Scientist: The target is a DUF5666 domain-containing protein from Chloracidobacterium.

Its sequence is: MLFGKKPKKSATLLEYGTVTGEVTGANELRTPEGKVYRLFENPIHLKDTEPRPLDVSARLGTTIKVAGSVGSDTIYEAKLVTS

The starting nanobody, numbered sequentially along its chain, is: EVQLQASGGGLVQPGGSLRLSCAASGITFNVLRESWYRQAPGKQREVVATIYDTGLTLYQDSVEGRFTISRDMAKNTVYLQMNSLKPEDTAVYFCNAIYSTDDFQQYWGQGTQVTVSS

Predicted structure:
Amino acid sequence: MLFGKKPKKSATLLEYGTVTGEVTGANELRTPEGKVYRLFENPIHLKDTEPRPLDVSARLGTTIKVAGSVGSDTIYEAKLVTS
Amino acid sequence: EVQLQASGGGLVQPGGSLRLSCAASGITFNVLRESWYRQAPGKQREVVATIYDTGLTLYQDSVEGRFTISRDMAKNTVYLQMNSLKPEDTAVYFCNAIYSTDDFQQYWGQGTQVTVSS
């Protein structure tokens, strides 16, 4: 636990987008470029209090498309895109 | 076809207020979220406020406490109330909506200029 100034509450408001990749874990997606995202149904402001992983384990090894708020290694508000 | 029309921009002094409106027409799907973005000259576009279908609102750190996003469902209109405006808020403001289509399609309005200058 870091001691110091209380972190400024940051509303890291992320842009909406889509990511396509292979399901490599129960809530995990890997893009063709090798980037890994963790997938969460919750919006980012709940990441520390009410995290809700998006369970994609039924799709392990398949390619899926996920829409949501795309961060550096995490997708929030994640939903499976169905055609 | 969904169309978004943003309006309400203008020239104000520092500390002033403006209210932006984004009226939507041609809606055939439920809205998931609506946002205001801004882009200053030579800068990358950034999202400043978002309202979700649940009513949850989120704000960029630099505008929280000064800007308020709200929705009037009867008019299909989203507002951005901007108070305590600063010169760094100067930008073209765009509204954005995401609907519950199969691919979560985004729609953008035309920009409305906000200029904060003494």
């Amino acid at each position: 636990m870091l001691f110091g100034k209380k972190p400024k509450k940051s509303a890291t408001l992320l842009e909406y987008g889509t990511v396509t990749g292979e399901v490599t874990g129960a809530n995990e997606l890997r893009t063709p470029e090798g980037k890994v995202y963790r997938l969460f149904e919750n919006p980012i402001h709940l990441k520390d209090t009410e995290p809700r992983p998006l369970d994609v384990s039924a799709r392990l090894g398949t390619t899926i498309k996920v829409a949501g708020s795309v961060g550096s290694d995490t997708i929030y508000e994640a939903k499976l895109v169905t055609s | 076809e969904v169309q978004l029309q943003a309006s309400g921009g203008g020239l104000v002094q520092p500390g002033g207020s403006l209210r932006l409106s984004c009226a939507a027409s041609g809606i055939t799907f439920n809205v998931l979220r609506e946002s205001w973005y801004r882009q200053a000259p030579g800068k990358q576009r950034e999202v400043v406020a978002t309202i979700y279908d649940t009513g949850l609102t989120l704000y960029q750190d630099s505008v929280e406490g000064r800007f308020t996003i709200s929705r009037d469902m009867a008019k299909n209109t989203v507002y951005l109330q901007m108070n305590s405006l600063k010169p760094e808020d100067t930008a073209v403001y765009f509204c954005n909506a995401i609907y519950s289509t199969d691919d979560f399609q985004q729609y953008w309005g035309q920009g409305t200029q906000v200029t904060v200058s003494s």

Colleague: All the structures and binding effects we discuss are computed predictions, not laboratory measurements.

Scientist: The first trial is I98V/D102E, in the binder's CDR3. The starting design has no reliable pose, so neither old residue has known contacts. Could this pair boost affinity for the target?

Colleague: Yes, it is predicted to boost binding, and it becomes the baseline. V98 rests against target Y16, and E102 against target S83. The smaller valine may fit better beside the ring, or the longer glutamate may reach farther, but neither can be credited alone.

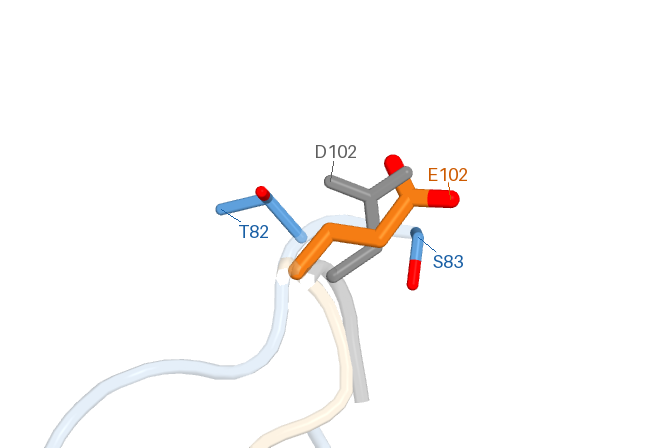
D102E near target T82 and S83, with the old side chain gray, the new one orange and target residues blue. Each close-up shows one of several predicted models, with close polar atoms joined by dashes; a bond that most other predictions lack is treated as absent in the text.

Scientist: In CDR1, R33 lies against target Y16 and hydrogen-bonds to target S69. Which direction does affinity move with R33Y?

Colleague: Sharply downward in the prediction, and the binder no longer has a dependable pose. A rigid tyrosine probably cannot reproduce arginine's reach, positive charge and hydrogen bonding. R33 stays.

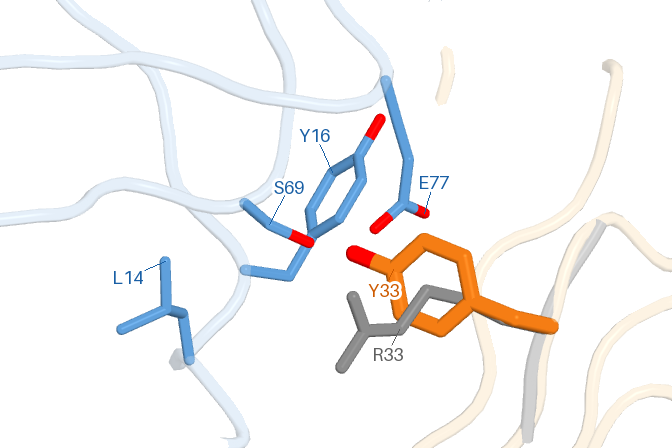
R33Y laid onto the baseline's pose, with target L14, Y16, S69 and E77.

Scientist: F104 in CDR3 contacts target Y16, A67, K79 and V81. Does F104P weaken the interaction?

Colleague: No, the modelled interaction is essentially unaffected, so the baseline stands. Proline keeps only the K79 packing. Elsewhere, binder L58 meets target I44, and binder T101 and D103 gain hydrogen bonds to target K79 and T82, respectively. These may make up for the missing ring.

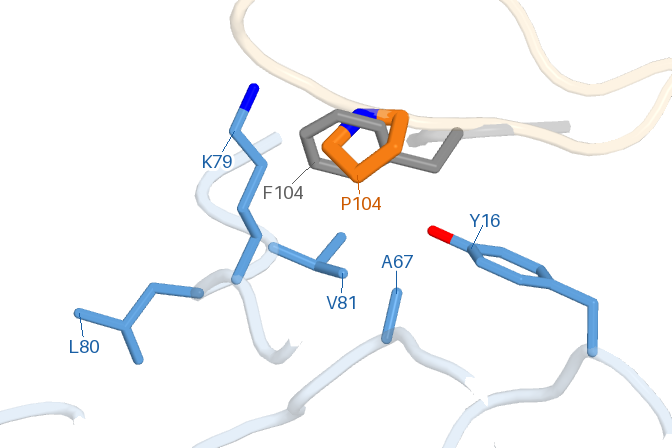
F104P with target Y16, A67, K79, L80 and V81.

Scientist: Its neighbour D103 only grazes target V81 and S83. Could D103V strengthen binding?

Colleague: No, predicted binding falls steeply, and the binder's placement becomes uncertain. Such light contacts don't explain the loss. Perhaps valine, which branches close to the backbone, favors an unsuitable loop shape.

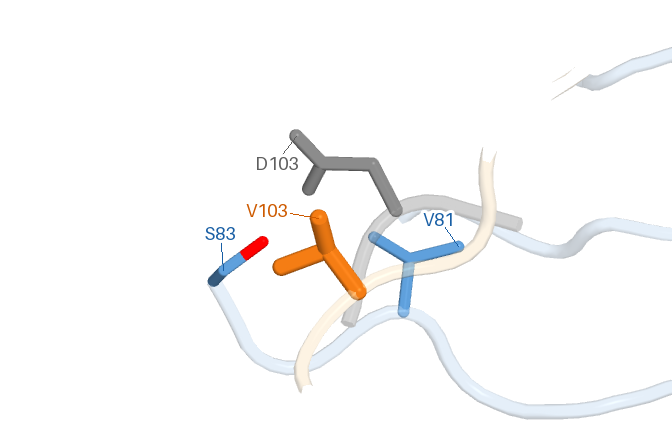
D103V superimposed on the baseline's pose, with target V81 and S83.

Scientist: In CDR2, L56 leans on target H45. Which way does affinity go with L56G?

Colleague: Nowhere much; the computed affinity stays put, and leucine is retained. Glycine hardly reaches H45, but binder Y52 now packs against that histidine, which may compensate.

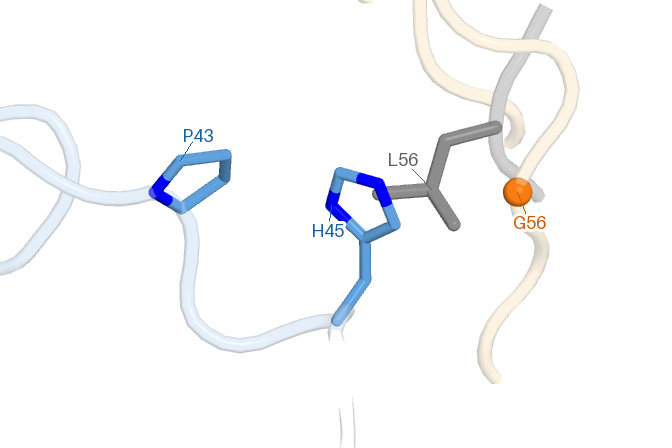
L56G beside target P43 and H45.

Scientist: Binder Y52 packs against target E77 and hydrogen-bonds to it, while D103 brushes target V81 and S83. Does Y52V/D103K weaken the interaction?

Colleague: Yes, it is predicted to weaken it, and no trustworthy pose emerges. Valine has no hydroxyl to offer E77, and lysine reverses a charge in CDR3. Either could be responsible.

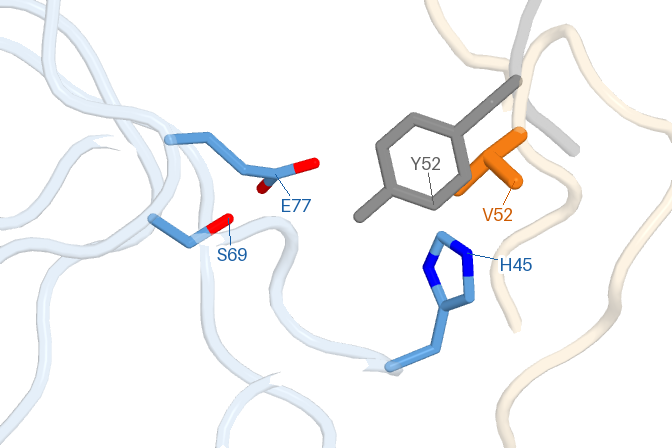
Y52V with target H45, S69 and E77.

Scientist: T50 in CDR2 just reaches target L13, and binder D103 has those same faint contacts. Could T50V/D103H boost affinity?

Colleague: No, binding is expected to stay level, and the pair is not kept. V50 still skims target L13, and H103 skims target V81 and T82. Binder R33 loses its hydrogen bond to target S69, suggesting that this bond is not the whole reason arginine matters.

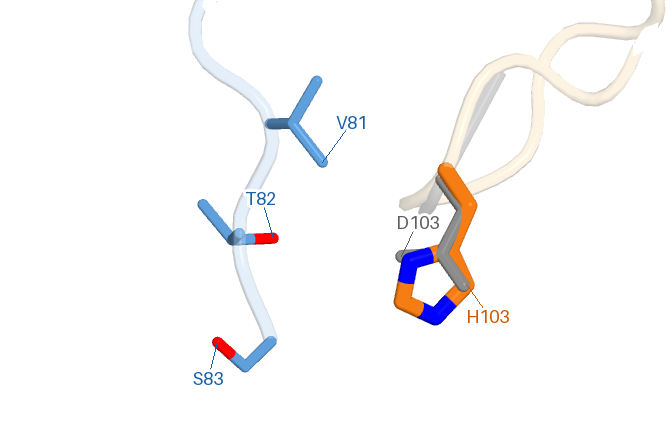
D103H near target V81, T82 and S83.

Scientist: R33G/D103E replaces the arginine that engages target Y16 and S69, and lengthens the acid beside target V81 and S83. In which direction does affinity move?

Colleague: Far downward, by prediction, with no settled pose. Losing the arginine is a plausible cause given R33Y, although D103V shows that position 103 can be sensitive too.

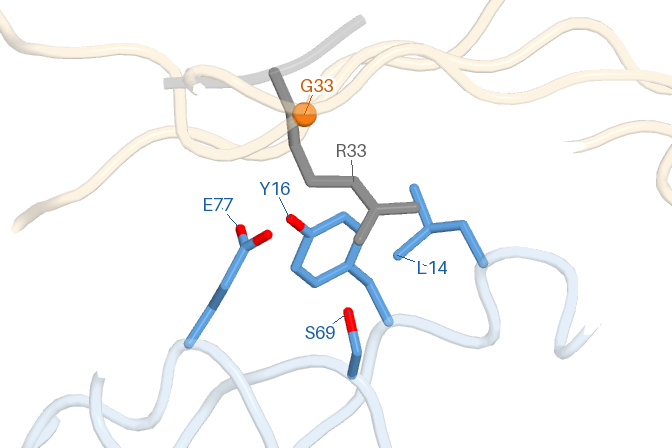
R33G with target L14, Y16, S69 and E77.

Scientist: Binder Y52 holds target E77, and binder V98 sits against target Y16. Does Y52V/V98I loosen the interaction?

Colleague: Yes, the modelled interaction is much weaker, and the binder cannot be placed reliably. Both pairs containing Y52V lose ground, which points toward a role for the tyrosine. Isoleucine may also crowd Y16, but this trial doesn't separate the effects.

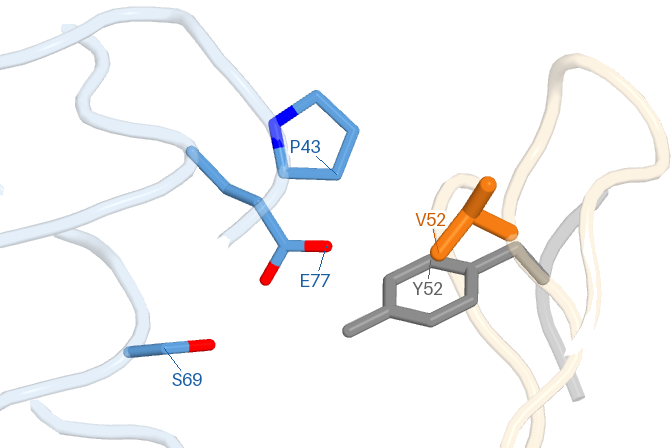
Y52V alongside target P43, S69 and E77.

Scientist: Back to binder F104, whose ring touches target Y16, A67, K79 and V81. Could F104L improve binding?

Colleague: No, predicted binding stays about level, and the baseline is unchanged. Leucine packs against target A67 and V81, while its backbone hydrogen-bonds to target Y16. Binder E102 also gains a backbone-to-backbone bond with target T82. As with proline, the aromatic ring seems dispensable.

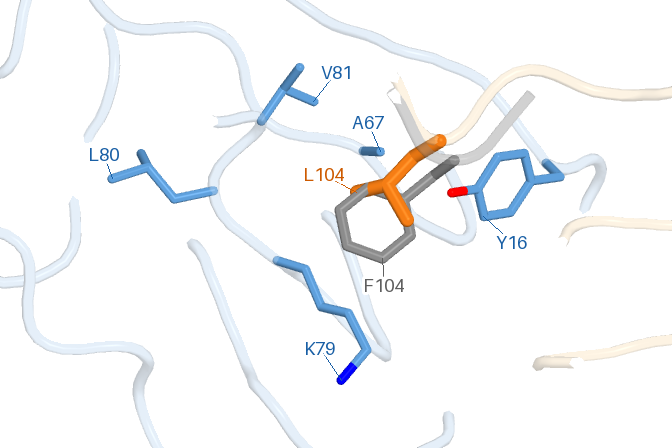
F104L among target Y16, A67, K79, L80 and V81.

Scientist: L56Y/F104G changes the leucine on target H45 and removes that same phenylalanine ring. Where does affinity go?

Colleague: Strongly upward in the prediction, making this the new baseline. Y56 packs against target H45, while G104 only brushes target Y16, A67 and K79. Binder Y52 gains packing with target P43 and H45, and the backbone of binder T101 bonds to target K79. The tyrosines may enclose the histidine while glycine lets CDR3 settle, though the pair alone cannot tell us each one's share.

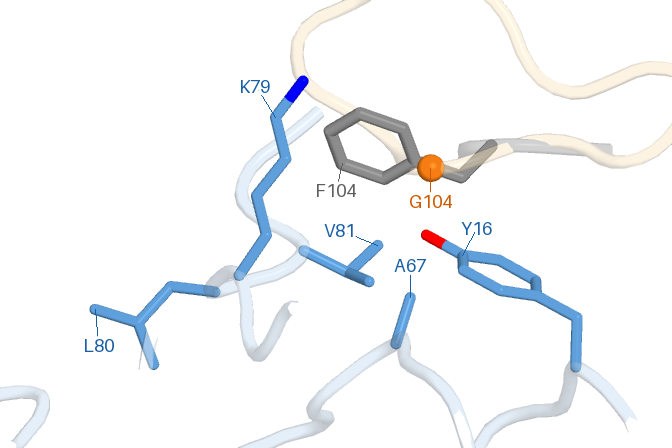
F104G with target Y16, A67, K79, L80 and V81.

Scientist: Binder Y56 now rests on target H45, and S100 in CDR3 lightly touches target K79. Does Y56W/S100R weaken the interaction?

Colleague: Yes, it is predicted to weaken it greatly, leaving no convincing pose. Tryptophan may be too bulky, or arginine may be repelled by the positive K79. Neither is carried forward.

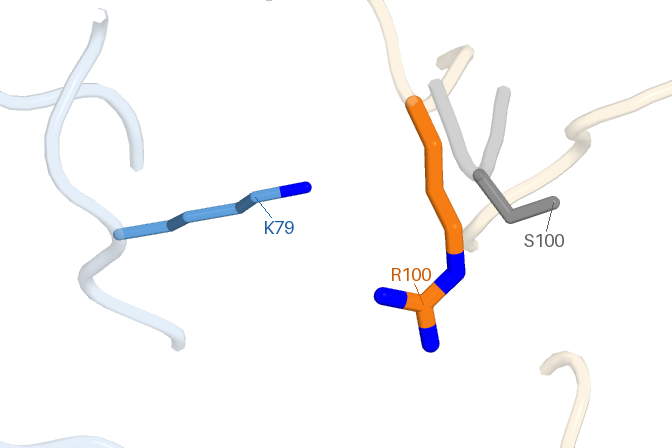
S100R beside target K79.

Scientist: Could Y56S alone, putting a small polar side chain in place of the ring against target H45, boost affinity?

Colleague: No, computed binding drops a long way. Serine still contacts H45, and binder L58 joins it, so the contacts alone don't explain the drop. A broad ring probably covers histidine better. That would also fit L56G being neutral, since neither leucine nor glycine offers one.

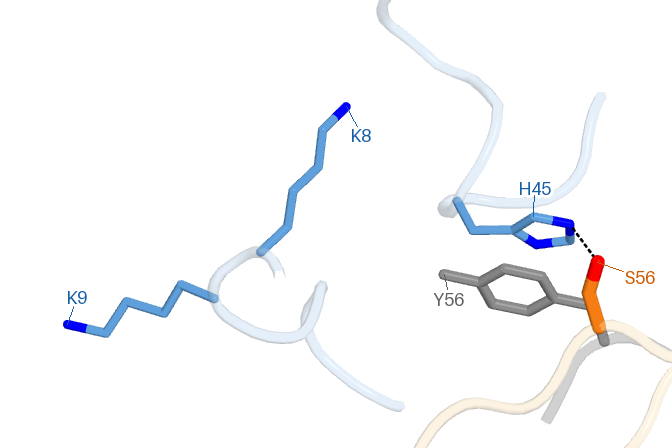
Y56S with target K8, K9 and H45.

Scientist: Binder G104 makes only glancing contact with target Y16, A67 and K79. Which direction does affinity take with the reversal G104F?

Colleague: Downward, according to the prediction. Phenylalanine packs against target A67 and K79, but the backbone bond from binder T101 to K79 disappears. This isolates a benefit of glycine when Y56 is present. Room for the backbone to approach may be worth more here than side-chain packing.

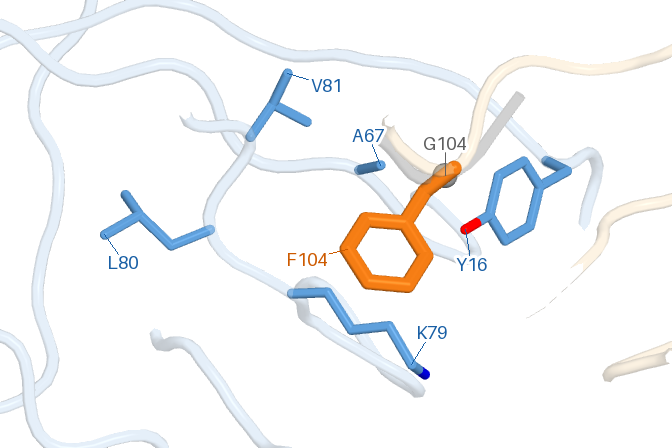
G104F among target Y16, A67, K79, L80 and V81.

Scientist: L58 in CDR2 nestles against target L13. Does L58A weaken binding?

Colleague: Yes, predicted binding is far weaker. Alanine still touches target L13 and also A11, while binder T54 engages target H45 and binder Y56 meets target K9. However, the binder's framework Y37 loses its contacts with target E15 and Y16, and binder Y52 leaves target P43. Leucine's bulk may keep the wider interface aligned.

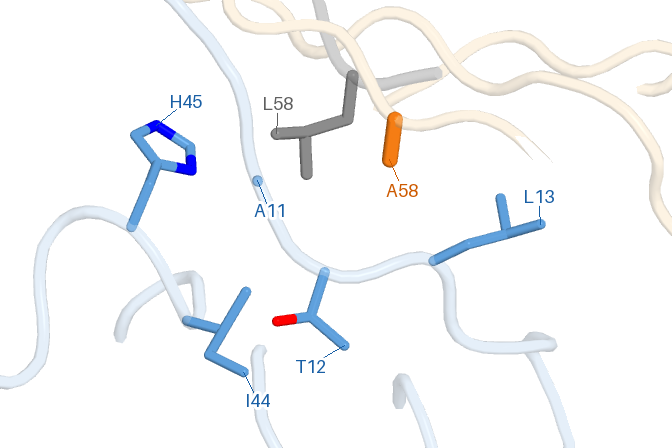
L58A with target A11, T12, L13, I44 and H45.

Scientist: T57 in CDR2 has no lasting target contact, and binder E102 skims target K79, L80, V81 and T82. Could T57N/E102W raise affinity?

Colleague: No, it is expected to reduce binding. N57 makes no consistent contact either, and the large tryptophan merely grazes target V81 and T82. The contacts offer no clear cause.

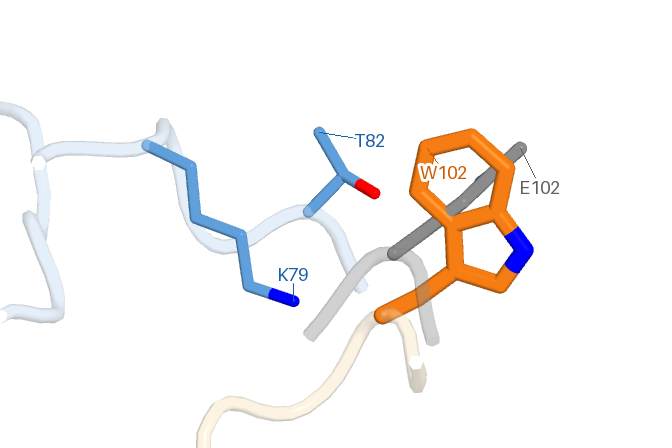
E102W near target K79 and T82.

Scientist: In this baseline, binder D103 sits loosely by target A67, K79, V81 and S83. Which way does affinity move with D103P?

Colleague: Upward, as modelled, and D103P joins the baseline. Proline packs against target K79. The backbones of binder S100 and G104 gain hydrogen bonds to target K79 and Y16, respectively, while those from binder T101 to K79 and binder Y37 to Y16 are lost. Proline restricts the backbone and may hold a useful turn in a way that valine, in the earlier baseline, cannot.

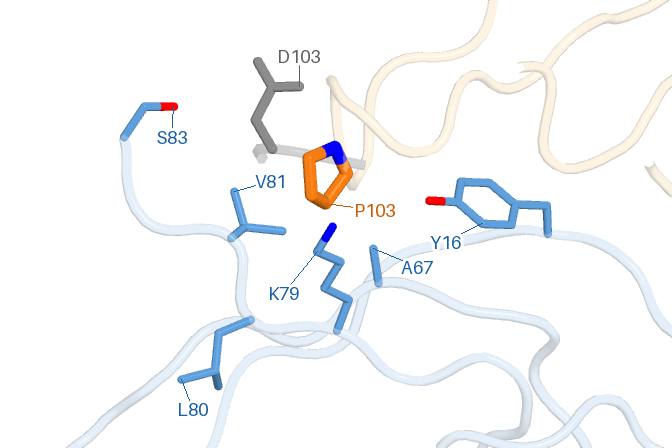
D103P with target Y16, A67, K79, L80, V81 and S83.

Scientist: So binder P103 lies on target K79, and binder G104 bonds to target Y16. Does P103I/G104Y weaken the interaction?

Colleague: Yes, severely, in the prediction. I103 has no stable contact, though Y104 packs against target Y16 and A67. The backbone bond to target K79 shifts from binder S100 back to T101, and binder Q106 loses both its packing and its hydrogen bond with Y16. The proline-glycine pair probably supports a turn that these bulkier residues disturb.

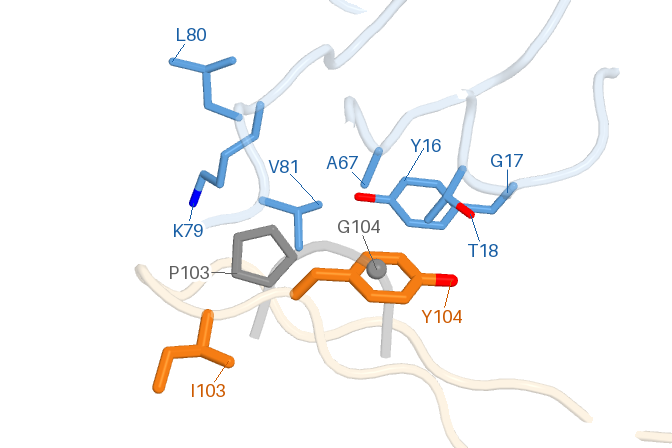
P103I/G104Y with target Y16, G17, T18, A67, K79, L80 and V81.

Scientist: Binder Y52 contacts target P43, H45 and E77, hydrogen-bonding to E77, while binder Y56 lies on H45. Could Y52F/Y56F, which removes both hydroxyls, boost binding?

Colleague: No, predicted binding declines. F56 still packs against H45, but F52 retains only a faint touch on E77, and binder S100 loses its backbone bond to target K79. The missing hydroxyl at 52 is a likely cause, although the substitutions are not tested separately.

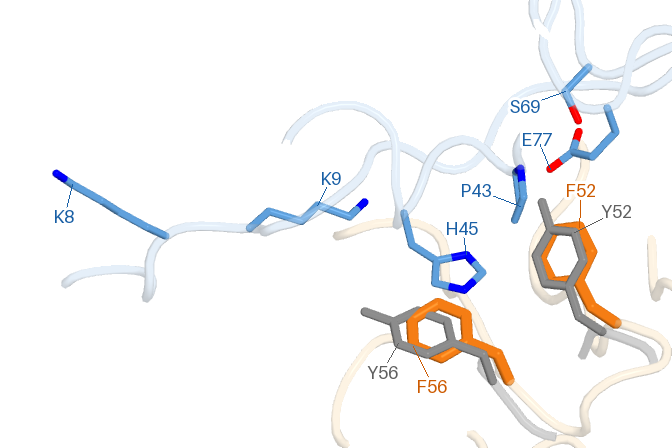
Y52F/Y56F with target K8, K9, P43, H45, S69 and E77.

Scientist: Which design comes out best overall?

Colleague: The one carrying L56Y/I98V/D102E/D103P/F104G. It has a confidently modelled interface and is predicted to bind far better than the start.

Its sequence is: EVQLQASGGGLVQPGGSLRLSCAASGITFNVLRESWYRQAPGKQREVVATIYDTGYTLYQDSVEGRFTISRDMAKNTVYLQMNSLKPEDTAVYFCNAVYSTEPGQQYWGQGTQVTVSS

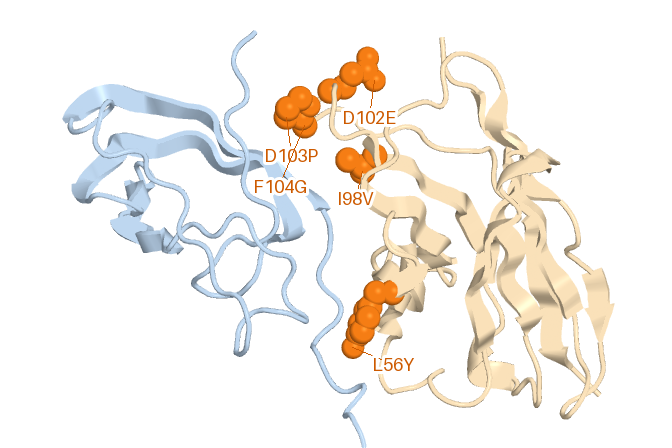
The whole final complex, with the target pale blue, the binder pale orange and side chains that differ from the start as orange spheres.

Scientist: What does this target want from a binder?

Colleague: The predictions favor a binder that surrounds target Y16. Arginine at binder position 33 packs against that ring, hydrogen-bonds to target S69 and the L14 backbone, and forms a salt bridge with target E77. Binder V98 and Q106 also pack against Y16, with Q106 bonding to its backbone, though neither is tested alone.

In CDR2, they favor tyrosines at 52 and 56 around target H45, with Y52 also reaching target P43 and hydrogen-bonding to E77. Leucine at 58 supplies hydrophobic bulk against target A11 and L13. The framework lends support, with V47 against target L13 and E15, and Y37 against E15.

In CDR3, shape seems to count for more than bulk. Proline at 103 rests on target K79 and glycine follows, an arrangement that lets the loop's backbone bond to target K79 and Y16.

The predictions argue against replacing R33, shrinking Y56 or L58, or putting valine at 103 or an aromatic ring back at 104. With less certainty, because the evidence comes from paired substitutions, they also discourage losing the hydroxyl of Y52, enlarging 56 to tryptophan or placing arginine at 100 beside target K79.